Minibinder design against a bacterial Gfo/Idh/MocA family oxidoreductase

A methionine on a surface helix offers a hydrophobic foothold among the charged and polar side chains of this site on the target, a bacterial Gfo/Idh/MocA family oxidoreductase. A 77-residue minibinder meets the site mainly through its first and fourth helices. All structures here are predictions, and each outcome comes from a computed assessment of the interface, not a measurement.

Target sequence: MGAHGLRVGVQGPQGRRIRQVHGHGVQGPRGPGGEPAKVGRIPQTVHVGGDMSVRIGFVGVGGIAKSHLMRLSGMEDVELVAFCDIDEERAKWAVSQYGGRAYTDHRRMYDEEEIDAVFICLPPFAHTDQELLAAERGTAIFVEKPVGLSLERAREVASAIKEKGVISSVGYHWRYMGASEGAKEFLKGKDVGFALGYWIGGMPGVWWWRRKEKSGGQVVEQTTHIFDLARYLLGEVAEVRAIARTGLMRDVPNYDVYDVTLVQLAFQSGAVAEIASACITRAGGRVGLEVYGRDWAVKISPDRLEICEPGRTEIREGGGLDEDRVFVQAVRSGDPSGIRSSYEDALRTLELTLAAERSVTEGKPIKLKEG

Starting binder, the initial lead: SPARARRLARAIQNLADYAIEEEGGDFEERLKEIQARTEAAGRDLEALQRVAEDLIRIFRRNFQQFTRDVRVLESLL

Predicted complex (target, then binder):
Amino acid sequence: MGAHGLRVGVQGPQGRRIRQVHGHGVQGPRGPGGEPAKVGRIPQTVHVGGDMSVRIGFVGVGGIAKSHLMRLSGMEDVELVAFCDIDEERAKWAVSQYGGRAYTDHRRMYDEEEIDAVFICLPPFAHTDQELLAAERGTAIFVEKPVGLSLERAREVASAIKEKGVISSVGYHWRYMGASEGAKEFLKGKDVGFALGYWIGGMPGVWWWRRKEKSGGQVVEQTTHIFDLARYLLGEVAEVRAIARTGLMRDVPNYDVYDVTLVQLAFQSGAVAEIASACITRAGGRVGLEVYGRDWAVKISPDRLEICEPGRTEIREGGGLDEDRVFVQAVRSGDPSGIRSSYEDALRTLELTLAAERSVTEGKPIKLKEG
Amino acid sequence: SPARARRLARAIQNLADYAIEEEGGDFEERLKEIQARTEAAGRDLEALQRVAEDLIRIFRRNFQQFTRDVRVLESLL
């Protein structure tokens, strides 16, 4: 029923991380007199290794950011210090809840704040230079999926992260679910025949989702979790084929995404899959991934795993890890080995989902390159 | 404890806001009612726990993509 150490306010006196000074105006630890705002909080002028609180700033404080804030604000080793949103009222709201300082310009936040990590929670279309500038400053990066809509920009970000050696994590949280962990363990050494994946439900209500130029469409924005989980469990994809339908949502204003998309995958291993996306129904929906081989199946849905063998079905529920906890621990320790979705890895999921969209528009299979 | 009640109230308000933005429409009135009950409960932890349990029920029946947020609510109970 919850993490003991984080709920009881346990403080870790051991230091493992020393704040690094960069040549771009970032200064080392500062005395209380050097900070213009928030003087009077508990002094944070001495930083000694990994028992220091991780200082976190946010870029984007709408929607999904509130989910992260709920988890992060309960962590005793996290300090929420800055909130940036182009909507000043959202940034001020976050400050009223969590303290810290409000910004409308992420460049100012990066220049004025000493943050160990930034959470970037933006709609897909809104990614510009937020990740690049954070990487340039050596700031660890948590970014929500999808990492953007431009492969060119995302590749540039991935290169900067790699060059600077910064820790990165992307919001593919299905990789951390107990169901996904159990499936991955069961699949060790198994010869996978095929998989069936789904995201079948109603259309999300946020204004930008129904616009392809804003969201990238359901495959890119929503079903991407299932494509990502398929890569996590089955390995890399060699070829993508997709077909789609429109015409069922004509009464929805400002709508230009596909109603239904069926995507076929050929994995480098020889396994194949079909993943269905539909945003047309609030009735009878399903979300998950099923994997089949000789006389076995594993079926993954939110918080549930079925392991099926002849005459026997085992069901597991719950478990897993919190992606935010894993990321914070990685930043504290300097060891990213617990992160299951780095920016570089997540870029390959973006390549896959955009290839599926491209297959629909070009009417042919798309081969995926490893390099 | 007062800190626990504040965290729970904040979690309820934030997750209801998030769900309104994501789903809108059919559930907005119910989710706004959850928010109003949260505000009315103030720091009454038992009242907040009942509101959280109702929100968890709404999520489990209607919004499967919120599973990890349900876990956080459960951890605060």

The first mutant combines L15F and R68E and is predicted to be harmful. On binder helix 1, Phe15 keeps leucine's contact with target Met70 and adds Ser67. On helix 4, Arg68 lies against target Arg71 and His173 and forms a salt bridge with Glu323, whereas Glu68 finds no stable partner. Repulsion from Glu323 is a plausible cause, though the binder shifts and either mutation could contribute.

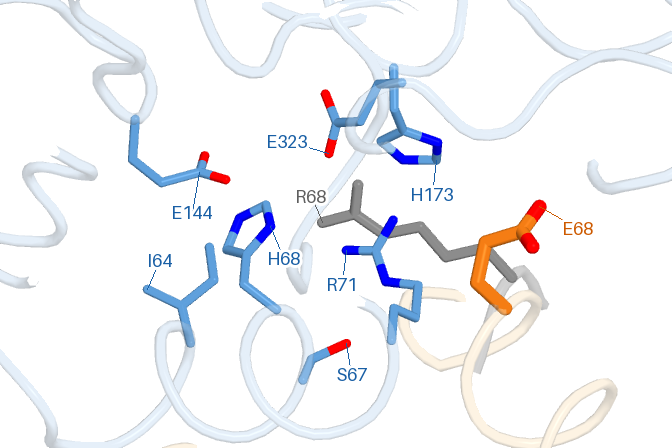
R68E near target Arg71, His173 and Glu323, with the old side chain gray, the new one orange and target residues blue. These views use one predicted model apiece and draw its polar contacts as dashes; some don't hold up in repeat predictions, and the text doesn't count them.

L15I with D26W is predicted to be harmless, leaving the current lead in place. Ile15 loses touch with target Met70, while Trp26, in a binder loop, replaces a salt bridge to target Arg282 with packing. An aromatic ring suits arginine's flat charged group, which may offset the losses.

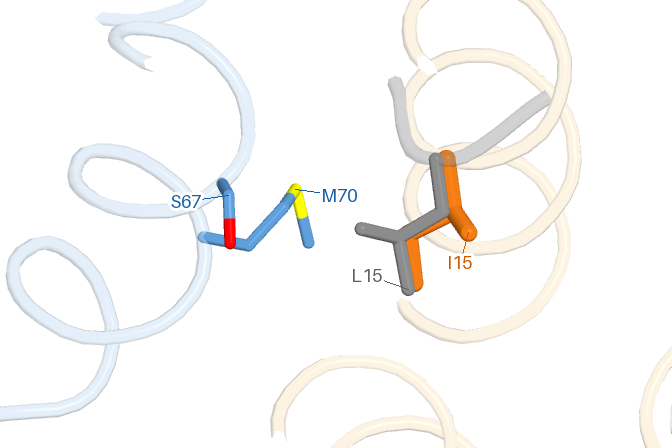
L15I beside target Ser67 and Met70.

The prediction for R7V plus E74V is neutral. Binder Arg7 only grazes target Ser73 and Gly74, binder Glu74 has no lasting contact, and neither valine engages the target. Both positions appear peripheral.

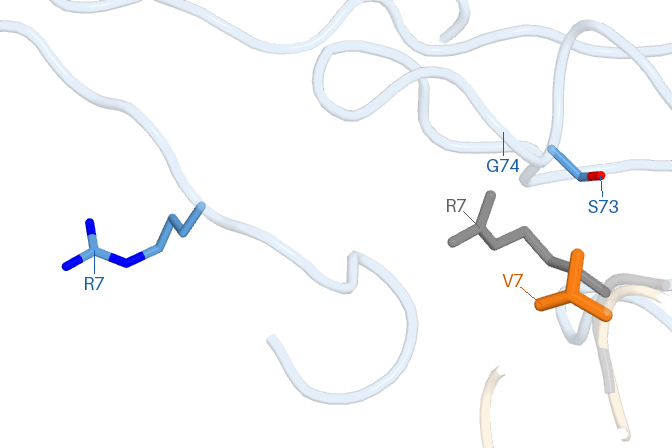
R7V near target Ser73 and Gly74.

Pairing R10Q with Y18N on helix 1 is also expected to be harmless. Gln10 stays against target Tyr98 but loses arginine's hydrogen bond to the Gln97 backbone. Binder Tyr18 covers target Gly63, Ile64 and Ser67, while the smaller Asn18 touches Gly63 and hydrogen-bonds to the Ile64 backbone, perhaps compensating for the lost ring.

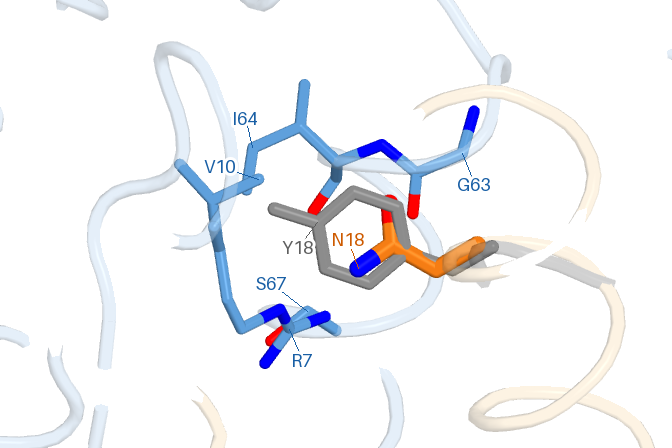
Y18N with target Gly63, Ile64 and Ser67.

N14D and Q65F together make no appreciable predicted difference. On helix 1, Asp14 still rests against target Lys66 and Trp93 but lacks asparagine's hydrogen bond to Tyr98. In the loop before helix 4, Phe65 contacts target Trp199, as glutamine does. The starting binder remains the current lead.

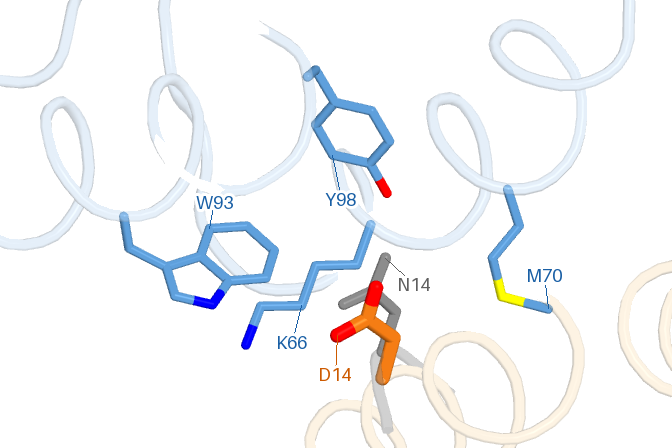
N14D among target Lys66, Met70, Trp93 and Tyr98.

N14D returns alongside D69E, a pair predicted to be helpful. Here Asp14 contacts target Lys66 and Met70 and keeps the bond to Tyr98. On helix 4, Glu69 gives up aspartate's salt bridge to target Arg71, retains the hydrogen bond to Ser67, and adds packing against Ser67 and Met70. Its extra methylene may let it pack and bond at once, although D69E is never tested alone. Both mutations enter the current lead.

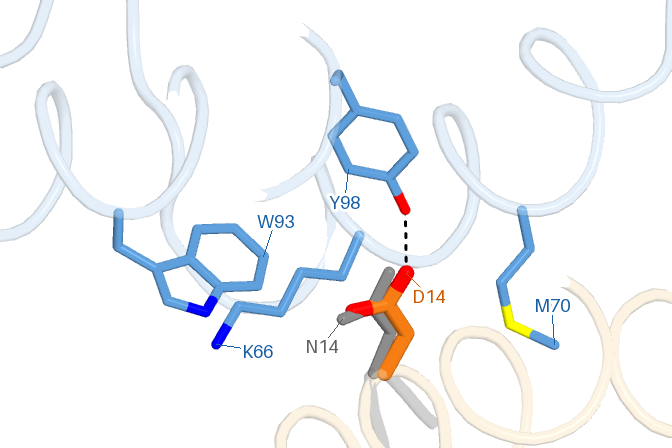
N14D and the surrounding target Lys66, Met70, Trp93 and Tyr98.

Against this new lead, N62M with Q65V is predicted to be harmful. Binder position 62, on helix 3, has no stable target contact either way. Val65 reaches target Trp199, which Gln65 does not steadily touch in this lead, but the binder moves and its Glu69 and Val72 leave target Met70. That loss may outweigh the new contact.

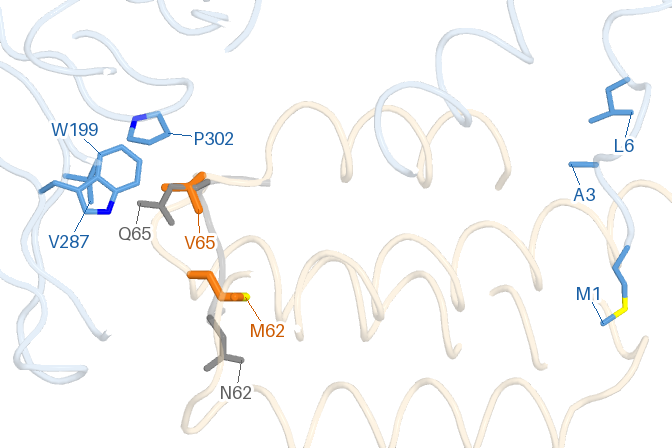
Q65V and N62M, with target Trp199, Val287 and Pro302.

F66N plus E69Q comes out as very harmful in the prediction. Neither residue at binder loop position 66 holds on to the target. Gln69 preserves the hydrogen bond to target Ser67 but not glutamate's packing on Ser67 and Met70, and binder Asp14 and Asp17 lose their packing against target Lys66. The missing charge or an altered loop could underlie the rearrangement.

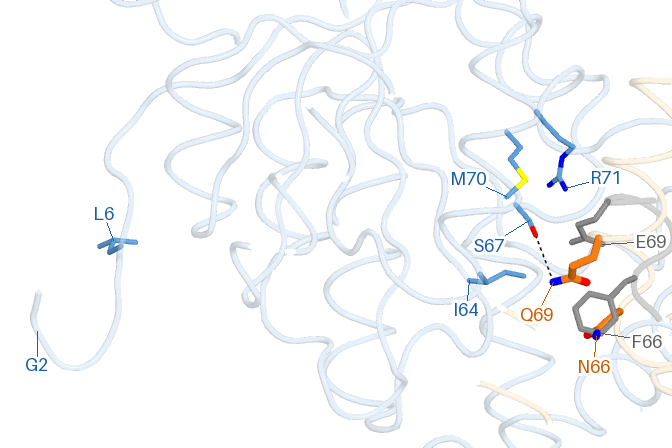
E69Q and F66N, with target Ser67, Met70 and Arg71.

Combining E23T and R68Q is predicted to be strongly harmful. On helix 1, Thr23 exchanges a salt bridge to target Arg282 for a backbone hydrogen bond. Gln68 still lies against target Arg71 and His173, even hydrogen-bonding to the former, but the salt bridge to Glu323 is gone. Neutral side chains seem a poor substitute for one or both charge pairs.

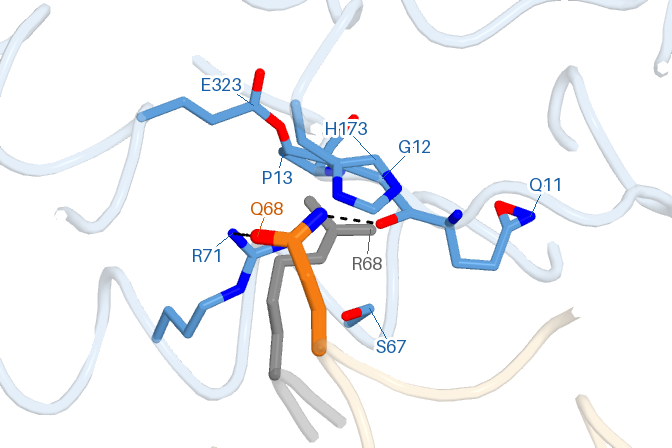
R68Q near target Arg71, His173 and Glu323.

For E23K with R71F, the predicted effect is again very harmful. Lys23 only brushes target Arg282, whose positive charge it now shares. On helix 4, the binder's Arg71 forms a salt bridge with target Asp303 and a hydrogen bond to the Gly319 backbone. Phenylalanine's ring can make neither and settles against target Asp322. Lost charge pairing at either position could explain the result.

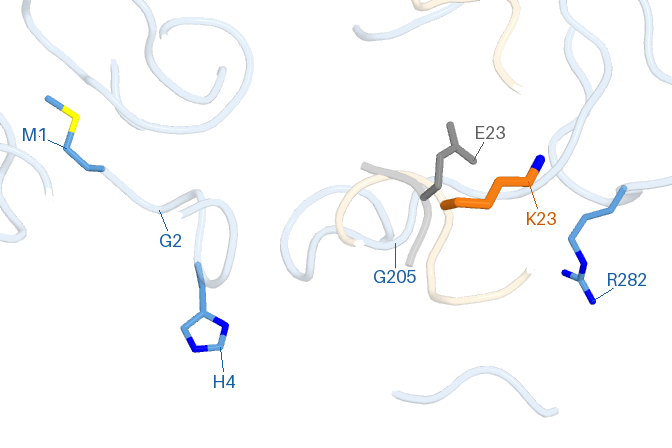
E23K beside target Gly205 and Arg282.

A11N and E22R, both on helix 1, are together predicted to be helpful. Asn11 rests on target Met70, which alanine scarcely reaches in the current lead. Arg22 keeps the backbone hydrogen bond to target Gly205, adds one to Val206, packs against Pro204 and forms a salt bridge with Glu221. These gains apparently outweigh its proximity to the positive target Lys145. Both mutations are carried forward.

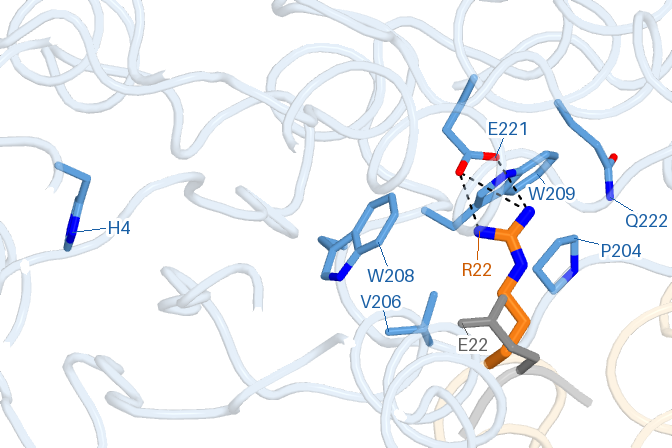
E22R with target Pro204, Val206 and Glu221.

The prediction for I58Y with Q65Y is a helpful one, and both join the current lead. Binder position 58, on helix 3, has no steady target partner before or after. Tyr65 takes over the contact that glutamine makes with target Trp199 in the preceding lead, and binder Phe27 gains packing against target Arg282. Aromatic packing may suit Trp199, but the earlier mutant with Phe65 is neutral, so the contacts do not fully explain the gain.

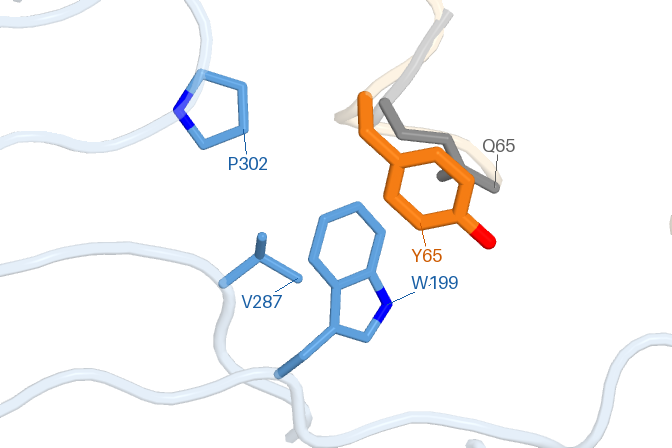
Q65Y near target Trp199, Val287 and Pro302.

Y18S with E23H is predicted to be very harmful. Ser18 touches and hydrogen-bonds to target Gly63 but gives up tyrosine's packing on Ile64 and Ser67. His23 keeps the backbone bond to target Gly205, yet the binder shifts and neighbouring Arg22 loses target Pro204, Val206 and Glu221. Since Asn18 is tolerated earlier, losing the ring may not be the whole cause: serine could be too short, or histidine could disturb its neighbour.

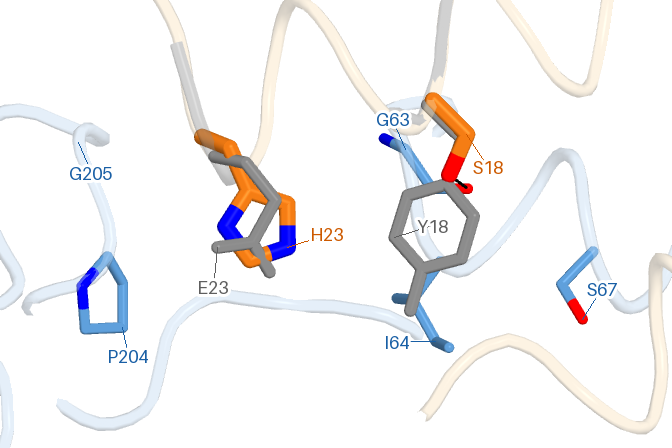
Y18S and E23H, with target Gly63, Ile64, Ser67, Pro204 and Gly205.

E69G plus L73F is expected to be severely harmful. Gly69 hardly reaches target Ser67, losing glutamate's hydrogen bond and packing, while Phe73 contacts target Met70 as leucine does. Binder Arg68 changes partners, and binder Arg71 loses its bond to target Gly319. Glycine may also loosen helix 4, though the bulkier Phe73 could share the responsibility.

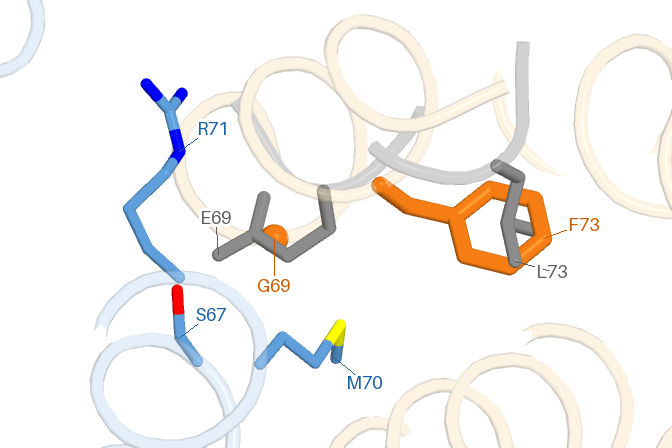
E69G and L73F, with target Ser67, Met70 and Arg71.

The best design overall carries A11N, N14D, E22R, I58Y, Q65Y and D69E. It is predicted to be far better than the start, with a confidently modelled interface.

Final binder sequence: SPARARRLARNIQDLADYAIEREGGDFEERLKEIQARTEAAGRDLEALQRVAEDLIRYFRRNFQYFTREVRVLESLL

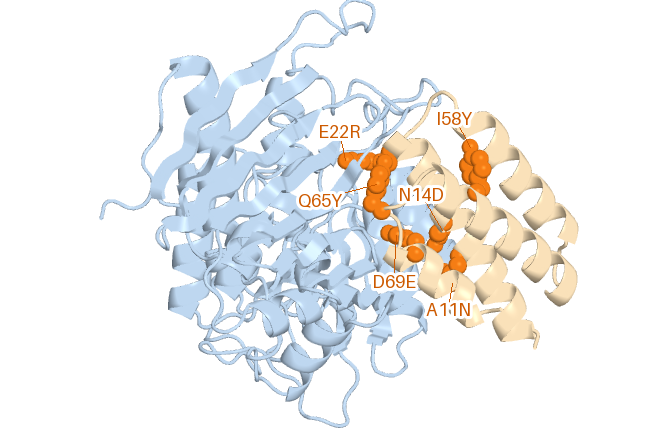
The final complex, with the target pale blue, the binder pale orange and side chains that differ from the start as orange spheres.

The predictions favor a binder that surrounds target Met70, here with Asn11, Asp14 and Leu15 from helix 1 and Glu69, Val72 and Leu73 from helix 4. Around that patch they favor complementary charges: binder Asp17 and Glu21 face target Lys66 and Arg90, while binder arginines 22, 68 and 71 reach target Glu221, Glu323 and Asp303, respectively. The preferred design also has glutamate at 69 bonding to target Ser67, a side chain at 18 long enough to reach target Ile64, and tyrosine at 65 against target Trp199.

The predictions tolerate the changes tried at binder positions 7, 10, 26 and 74. They disfavor mutants that remove binder Arg68 or Arg71, replace Glu23, or put glutamine or glycine at 69, serine at 18 or valine at 65. Because every mutation comes paired with another, these preferences for single positions remain inferences.